Scientist: What surface does this nanobody cover on its target, the DUF2783 domain-containing protein from Rhodospirillales?

Target: MNDNREILDLANRFESIATDGFEGRPYRTALAGLARHVRSHAGLAPQVAHVLGVMIRLIGESDPEGRFAAKIAILHEAVELLTEG

Starting nanobody, numbered sequentially rather than by an antibody scheme: ELQLVESGGGLVQAGGSLTVSCAASGRSFFLLTLGWSRQAPGKERELVAGISSSGSTKYADSVKGRFTISRDNAKNTLYLQMNSLKPEDTAMYYCAAGYGKIDFDNIRSRYHYWGQGTQVTVSG

Folding the sequences together gives this model.
């Protein structure tokens, strides 16, 4: 319960990185660094991954023509980094 | 399934005030970055105010000091209070929803949901 603001702020930072990648800017170092930061704090990674999952679903629902497929792919990459085995 | 519906537009005299509202459907409102954009005839759509999921706000220079954006997460509603209205504020006003930072330059990359708009006409 946390601090919903912290979880939302982290999810929004992942989204900003995904937008950078969607616009053709380098993103991988920032994505991995943020994921490592989140995973270093007990309990945050599943909650942030959940919010990213909601973002992916909502963006996909608004995007029948696939205009944001690349952004969605980067957000999935973020979820995988947060939930890696 | 996220829908955005604007209301409250109308005709107002220069110097007057008006509040427009945007009702959002669904349970995801609290995580959204929200904004008001406007489009005048023959012009590109521009964001005039934004509010993050944490409540931080930003304004375009053209409206700063005159417009106030706010949100009520319990009612799933976004508001724009417009004061000291000028004829150049005449436009179709659109509610927009996205995620992340408030971005005035890349609205198509950041804002994924848009309403149908409400007309604000300022006569002088």
């Amino acid at each position: 319960m946390n601090d919903n603001r912290e979880i939302l702020d982290l999810a929004n930072r992942f989204e900003s990185i995904a937008t950078d990648g969607f616009e053709g800017r380098p993103y991988r170092t920032a994505l991995a660094g943020l994921a490592r930061h989140v995973r270093s704090h007990a309990g945050l990674a599943p909650q942030v991954a959940h919010v990213l999952g909601v973002m992916i679903r909502l963006i996909g629902e608004s995007d029948p023509e696939g205009r944001f497929a690349a952004k969605i792919a980067i957000l999935h990459e973020a979820v995988e980094l947060l939930t890696e085995g | 399934e996220l829908q955005l519906v604007e209301s409250g537009g109308g005709l107002v005299q220069a110097g007057g005030s008006l509040t427009v509202s945007c009702a959002a459907s669904g349970r995801s409102f609290f995580l959204l970055t929200l904004g008001w954009s406007r489009q005048a005839p023959g012009k590109e759509r521009e964001l005039v105010a934004g509010i993050s999921s944490s409540g931080s706000t930003k304004y375009a220079d053209s409206v700063k000091g005159r417009f106030t954006i706010s949100r009520d997460n319990a009612k799933n509603t976004l508001y724009l209070q417009m004061n000291s209205l000028k004829p150049e504020d005449t436009a179709m006003y659109y509610c927009a929803a996205g995620y992340g930072k408030i971005d005035f330059d890349n609205i198509r990359s950041r804002y994924h949901y848009w309403g149908q708009g409400t007309q604000v006409t300022v006569s002088g």

Colleague: A mostly helical surface, mixing hydrophobic side chains with polar and charged ones. All the structures and changes in binding here are computed, not measured.

Scientist: Does S28→T + S54→G + H112→R, one edit in each binding loop, strengthen or weaken the complex?

Colleague: The starting nanobody has no reliable placement on the target, so its contacts are unknown. The edits are predicted to weaken the complex. The variant cannot be placed either, leaving no structural explanation.

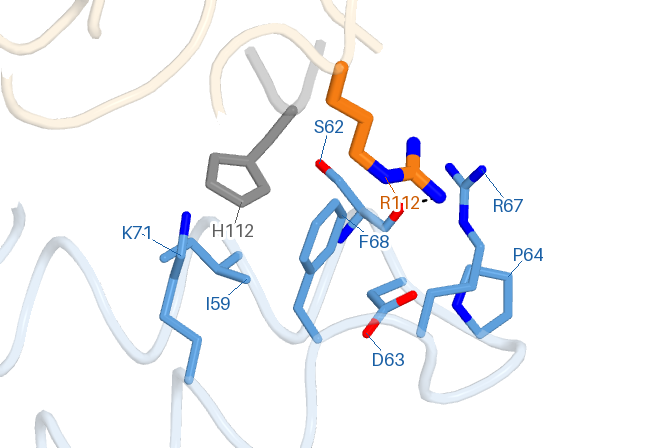
H112→R near target D63, R67 and F68, with the old side chain gray, the new one orange and target residues blue. Each close-up shows one of several predicted models, with close polar atoms joined by dashes; a bond that most other predictions lack is treated as absent in the text.

Scientist: With Y99→R + K101→S in CDR3, the third loop, does the binder become less sticky?

Colleague: Yes, it is predicted to be less sticky. A ring is lost and a positive charge moves along the loop, but the placement remains uncertain. The start stays the working design.

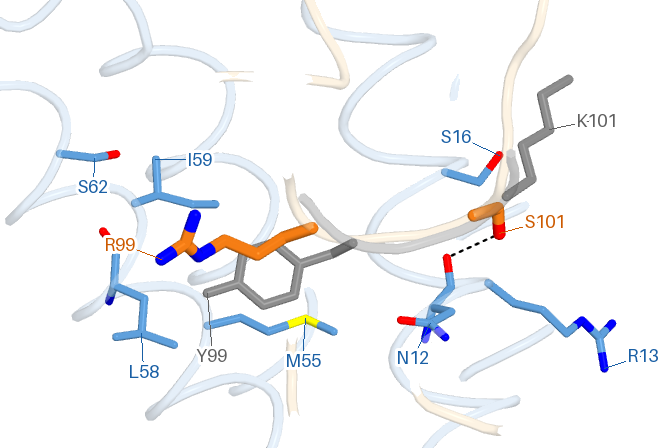
Y99→R + K101→S near target N12, S16, M55 and L58.

Scientist: How does L31→I + Y99→F, in CDR1 and CDR3, stack up against it?

Colleague: Far ahead in predicted binding, and it becomes the working design. The binder now has a definite position, with I31 against target L8, V51 and V54, and F99 against target E15, M55, L58 and I59. Isoleucine branches nearer the backbone than leucine, and phenylalanine lacks tyrosine's hydroxyl. Either change may suit this largely oily patch.

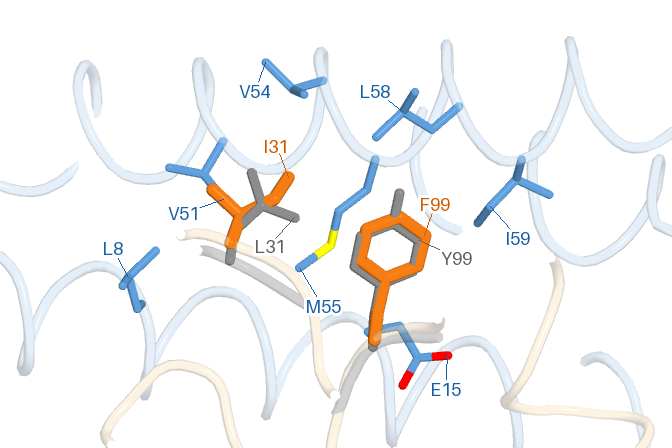
L31→I + Y99→F among target L8, V51, V54, M55, L58 and I59.

Scientist: Would S54→Y + H112→Y + Y113→W make a stronger or weaker candidate?

Colleague: In CDR2, S54 touches target R5 and hydrogen-bonds to D9. In CDR3, H112 touches target I59 and F68 and bonds to K71, while Y113 bonds to the backbone of target L58 and S62. Weaker, the prediction suggests. Y112 bonds to target E15 and K71, but the hydrogen bonds from binder positions 54 and 113 vanish, as does F30's contact with target L8. Those losses may outweigh the gain.

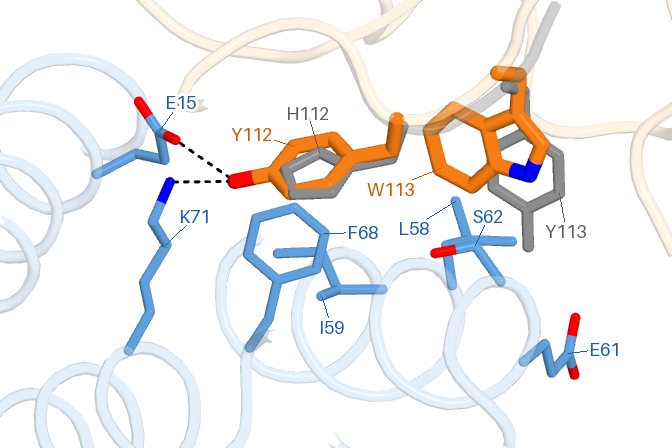
H112→Y + Y113→W near target E15, L58, S62 and K71.

Scientist: Is S109→I + Y113→F a stronger binder?

Colleague: S109, in CDR3, hydrogen-bonds to target E23 and K71, and Y113 has those backbone partners. No, it is predicted to bind about as well, and is not kept. I109 rests against target F22 and E23, and F113 stays against target L58 and S62. Added hydrophobic contact may offset the lost hydrogen bonds.

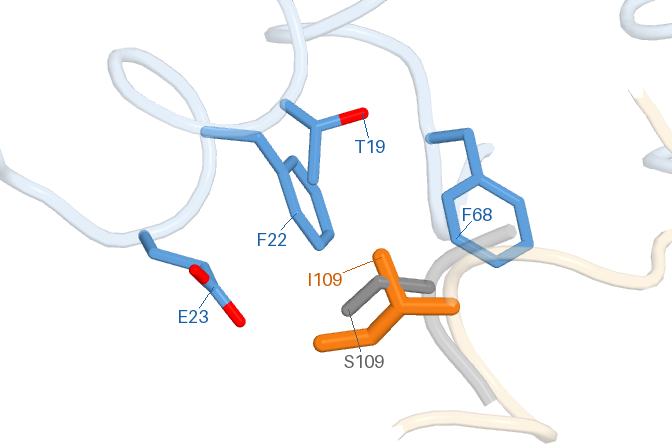
S109→I near target T19, F22, E23 and F68.

Scientist: Does S54→I + G100→M strengthen or weaken the complex?

Colleague: S54 bonds to target D9, and the backbone of G100, in CDR3, to target N12. The pair weakens the modelled complex. M100 reaches target E15 and S16, and I54 contacts target R5, but both original bonds go. Glycine may permit a close approach that a side chain hinders.

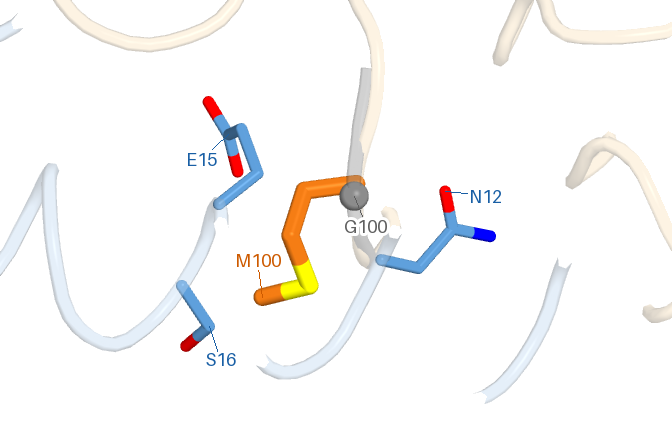
G100→M near target N12, E15 and S16.

Scientist: With I31→L + F99→L, does the binder become less sticky?

Colleague: Both residues sit on the target's oily patch. Yes, much less sticky, by prediction. L31 keeps target V54 but loses L8 and V51, while L99 loses target L58. Leucine is hydrophobic too, so shape and reach probably matter here.

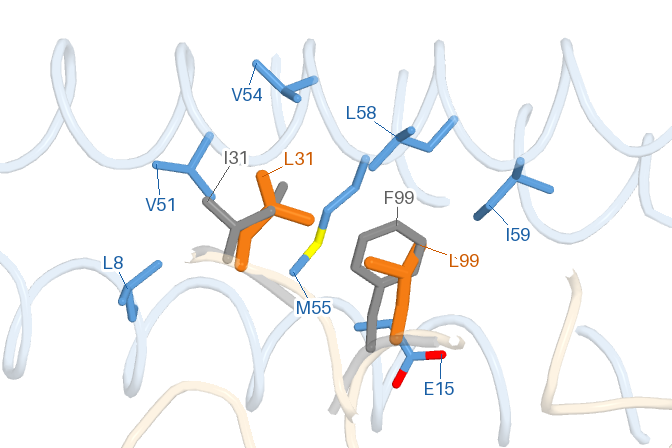
I31→L + F99→L among target L8, V51, V54, M55 and L58.

Scientist: How does S54→D + G100→Y + N106→R compare with the working design?

Colleague: The old residues hydrogen-bond to target D9, N12 and E23, respectively. The variant falls far behind in computed binding. R106, in CDR3, forms salt bridges with target D20 and E23, but approaches the target's positive R25. The D9 bond goes, and both binder S53 and position 100 lose their bonds to target N12. Bulk at 100 is again a suspect, though not isolated.

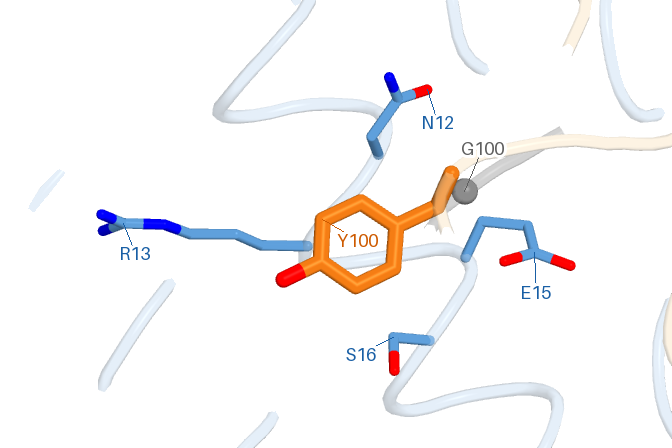
G100→Y near target N12, R13, E15 and S16.

Scientist: Would S28→T + F30→Y, in CDR1, be a stronger or weaker candidate?

Colleague: S28 only grazes target V54, R57 and L58, and F30 lies against target L8. Stronger, the prediction says, and both edits join the working design. T28 settles against target V54 and L58, while Y30 keeps the L8 contact. Threonine's extra methyl plausibly extends the hydrophobic interface, though Y30 may contribute.

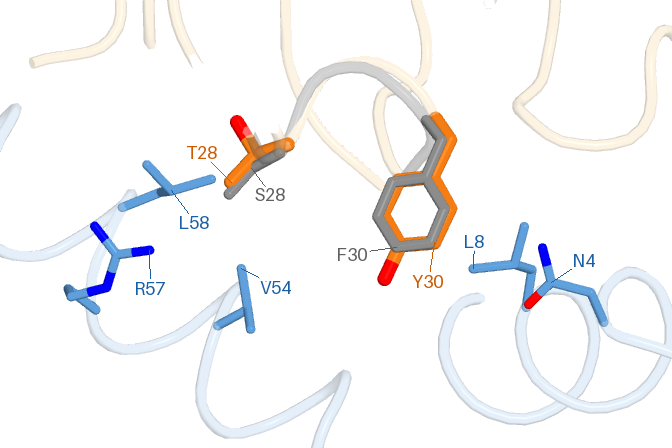
S28→T + F30→Y near target N4, L8, V54 and L58.

Scientist: Is S53→T + S54→D + H112→F a stronger binder?

Colleague: These bond to target N12, D9 and K71, respectively, and H112 also touches target I59 and F68. Yes, it is predicted to be stronger, and all three carry forward. T53 keeps its bond, D54 has no lasting contact, and F112 lies against target I59 and F68. A nonpolar ring may suit those neighbors enough to outweigh the lost hydrogen bonds, including those from binder S109 and R110.

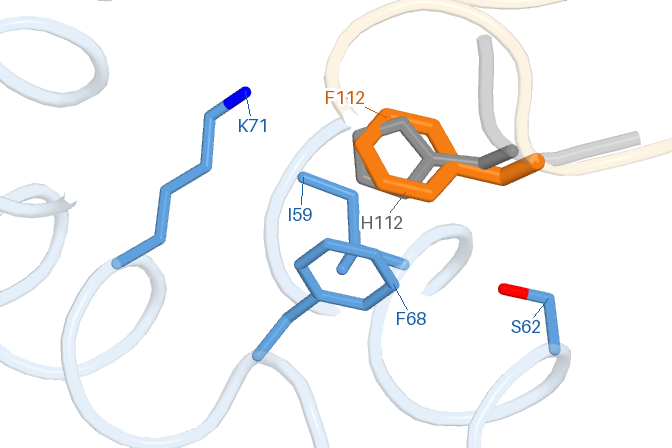
H112→F near target I59, S62, F68 and K71.

Scientist: Does D54→K + R110→Y strengthen or weaken the complex?

Colleague: D54 has no steady partner, while R110, in CDR3, forms a salt bridge with target E15 and touches T19. The predicted complex weakens greatly. K54 gains a salt bridge with target D9, and Y110 keeps only target T19. The new bridge may not replace the old one, or the ring may fit poorly.

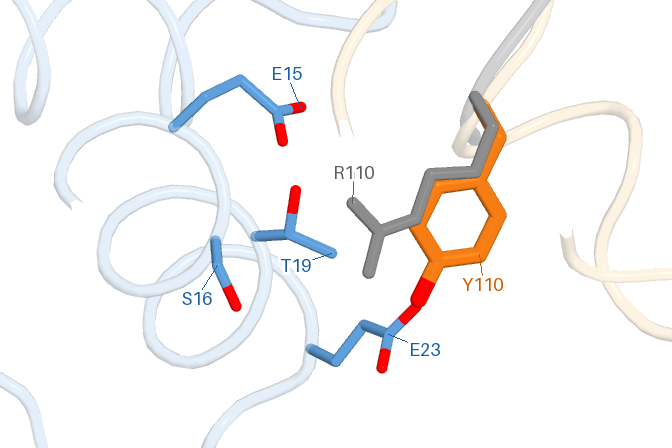
R110→Y near target E15, S16, T19 and E23.

Scientist: With I31→L + R108→P + F112→Q, is the binder less sticky?

Colleague: I31 and F112 hold their hydrophobic contacts, while R108, in CDR3, sits near the target's likewise positive R67. Yes, it is expected to be less sticky. Proline removes that repulsion, but L31 again loses target L8 and V51, and Q112 loses target I59. Poorer packing is the likely cost.

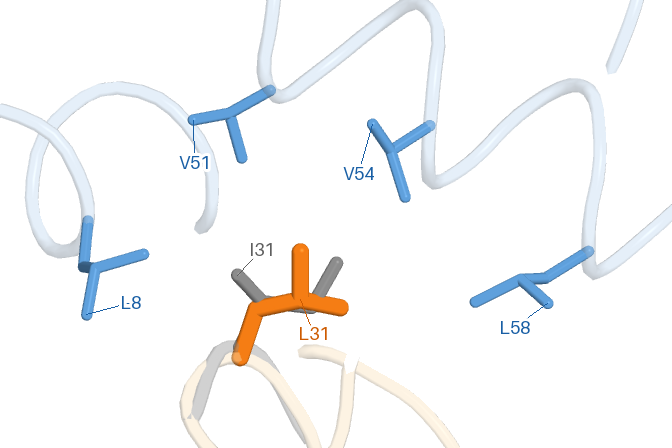
I31→L near target L8, V51, V54 and L58.

Scientist: How does R110→N + F112→Y stack up?

Colleague: R110 pairs with target E15, and F112 meets target I59 and F68. Predicted binding is roughly level, so the working design stays. N110 loses the salt bridge, but Y112 retains the ring contacts and hydrogen-bonds to target E15 and K71. One edit may compensate for the other.

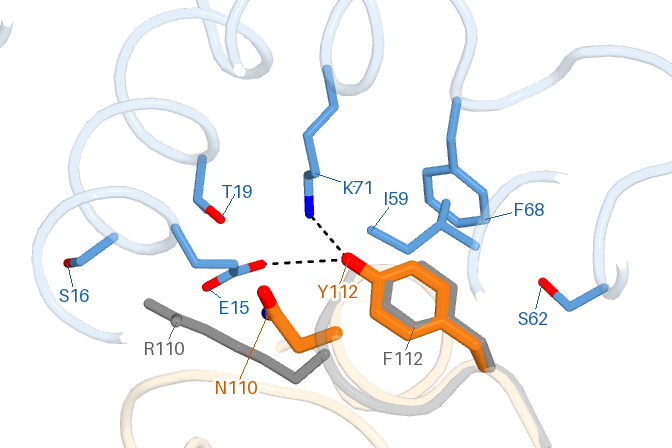
R110→N + F112→Y near target E15, I59, F68 and K71.

Scientist: Would F99→E + S109→L be a stronger or weaker candidate?

Colleague: F99 nestles among target E15, M55, L58 and I59, while S109 now only brushes target E23, F68 and K71. Far weaker by prediction, with no dependable placement left. Putting a negative charge beside hydrophobic residues and another glutamate is probably costly, though L109 cannot be cleared.

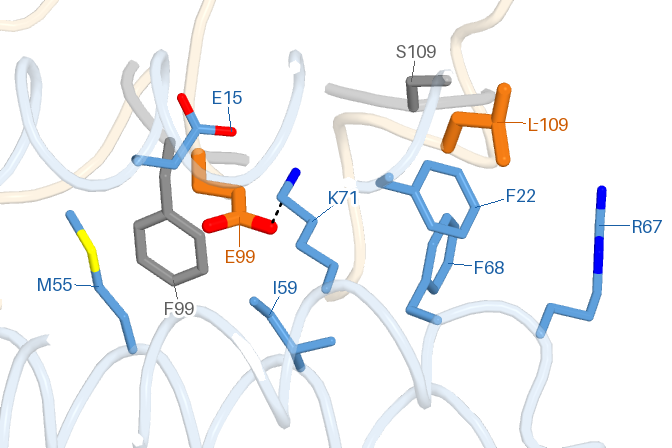
F99→E + S109→L near target E15, F22, M55, I59 and F68.

Scientist: Is D54→S + F99→G + R108→K a stronger binder?

Colleague: D54 is unengaged, F99 covers the oily patch, and R108 neighbors target R67. No, its computed binding is much weaker. S54 stays unengaged and K108's backbone bonds to target R67, but G99 scarcely reaches the target. New contacts from binder G100 and S109 apparently cannot replace the ring.

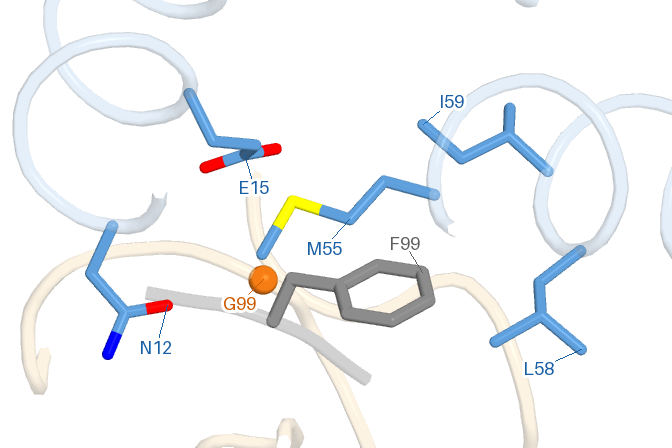
F99→G near target E15, M55, L58 and I59.

Scientist: Does D54→G + F99→Y + K101→S strengthen or weaken the complex?

Colleague: Only F99 is firmly engaged, with K101 just skimming target S16. The modelled complex weakens sharply. Y99 loses target L58, as does binder Y113, and T53 loses its bond to target N12. The added hydroxyl may shift how the loops sit, consistent with the round that removed it.

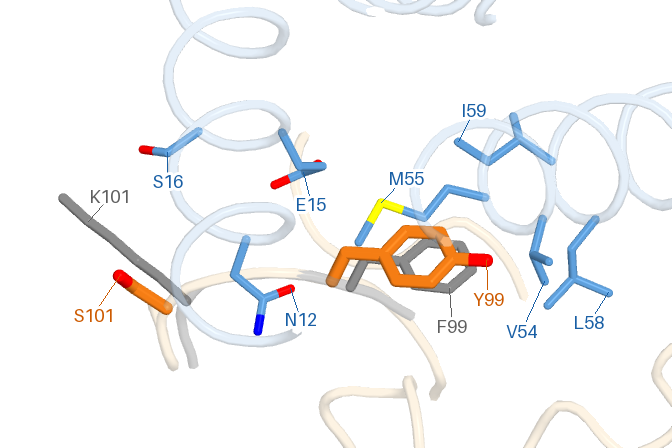
F99→Y + K101→S near target N12, S16, M55 and L58.

Scientist: With L32→Y + R110→S, does the binder become less sticky?

Colleague: L32, in CDR1, grazes target L58, and R110 bridges to target E15. Yes, less sticky in the prediction. Y32 adds no firm contact, S110 loses the bridge, and binder T28 and Y113 no longer press against target L58. New backbone hydrogen bonds elsewhere seem insufficient to compensate.

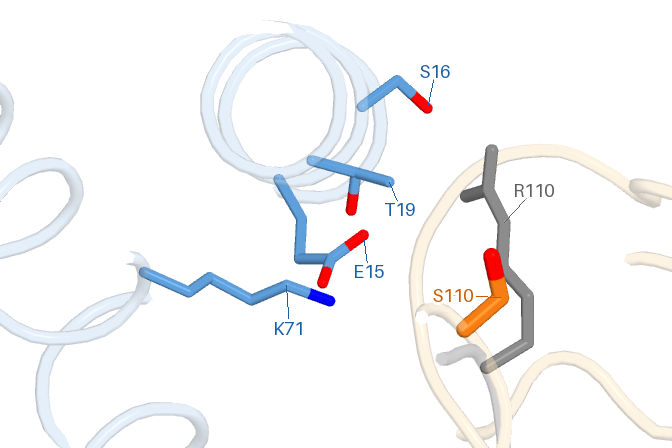
R110→S near target E15, S16, T19 and K71.

Scientist: How does I31→L + D54→S + F112→R compare with the working design?

Colleague: I31 touches target L8, V51 and V54, D54 has no steady partner, and F112 touches target I59 and F68. The variant is far behind in predicted binding. R112 gains a salt bridge with target D63, but loses I59 and approaches the target's positive R67. L31 again keeps only target V54. Lost packing at both positions probably outweighs the bridge.

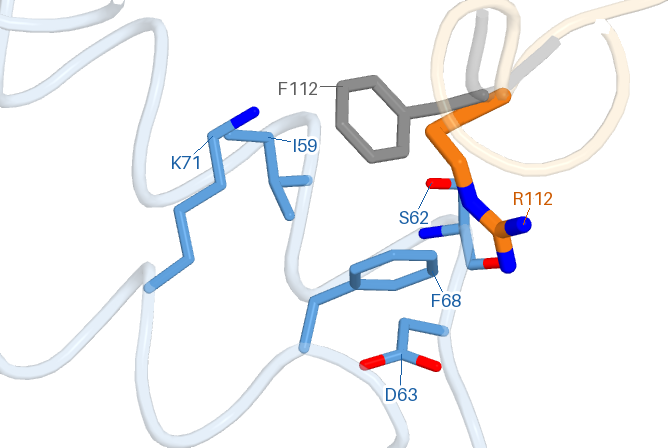
F112→R near target I59, S62, D63 and F68.

Scientist: Which design comes out best overall?

Colleague: The one carrying S28→T + F30→Y + L31→I + S53→T + S54→D + Y99→F + H112→F. It has a confidently modelled interface and is predicted to bind far better than the start.

Its sequence: ELQLVESGGGLVQAGGSLTVSCAASGRTFYILTLGWSRQAPGKERELVAGISTDGSTKYADSVKGRFTISRDNAKNTLYLQMNSLKPEDTAMYYCAAGFGKIDFDNIRSRYFYWGQGTQVTVSG

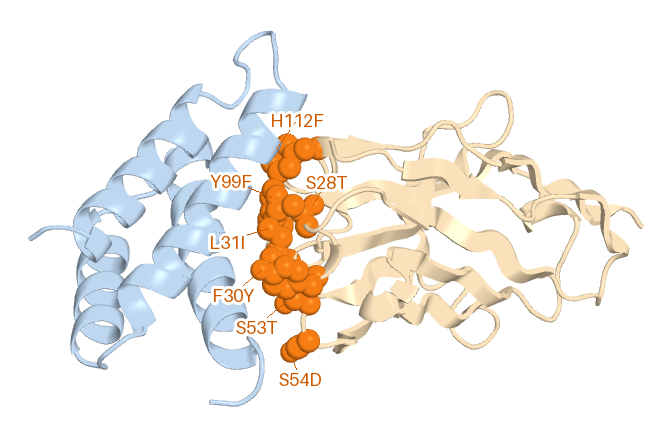
The final complex, with the target pale blue, the binder pale orange and side chains that differ from the start as orange spheres.

Scientist: So what does this target want from a binder?

Colleague: The predictions favor closely fitted hydrophobic contact, although edits always come in groups, so individual credit is inferred. The clearest preferences are phenylalanine at binder position 99, against target M55, L58 and I59, and isoleucine at 31, against target L8, V51 and V54. An uncharged aromatic ring at 112 suits target I59 and F68.

Around these, binder T28 covers target V54 and L58, Y30 covers target N4 and L8, and T53 and Y113 offer hydrogen bonds to target N12 and the L58 backbone. Target E15 seems to want a partner, such as R110 or perhaps Y112.

The predictions disfavor variants with leucine at 31, any tested replacement of F99, bulk at 100, or glutamine or arginine at 112. They also caution against trading existing contacts for new salt bridges, since every variant that gains one falls behind.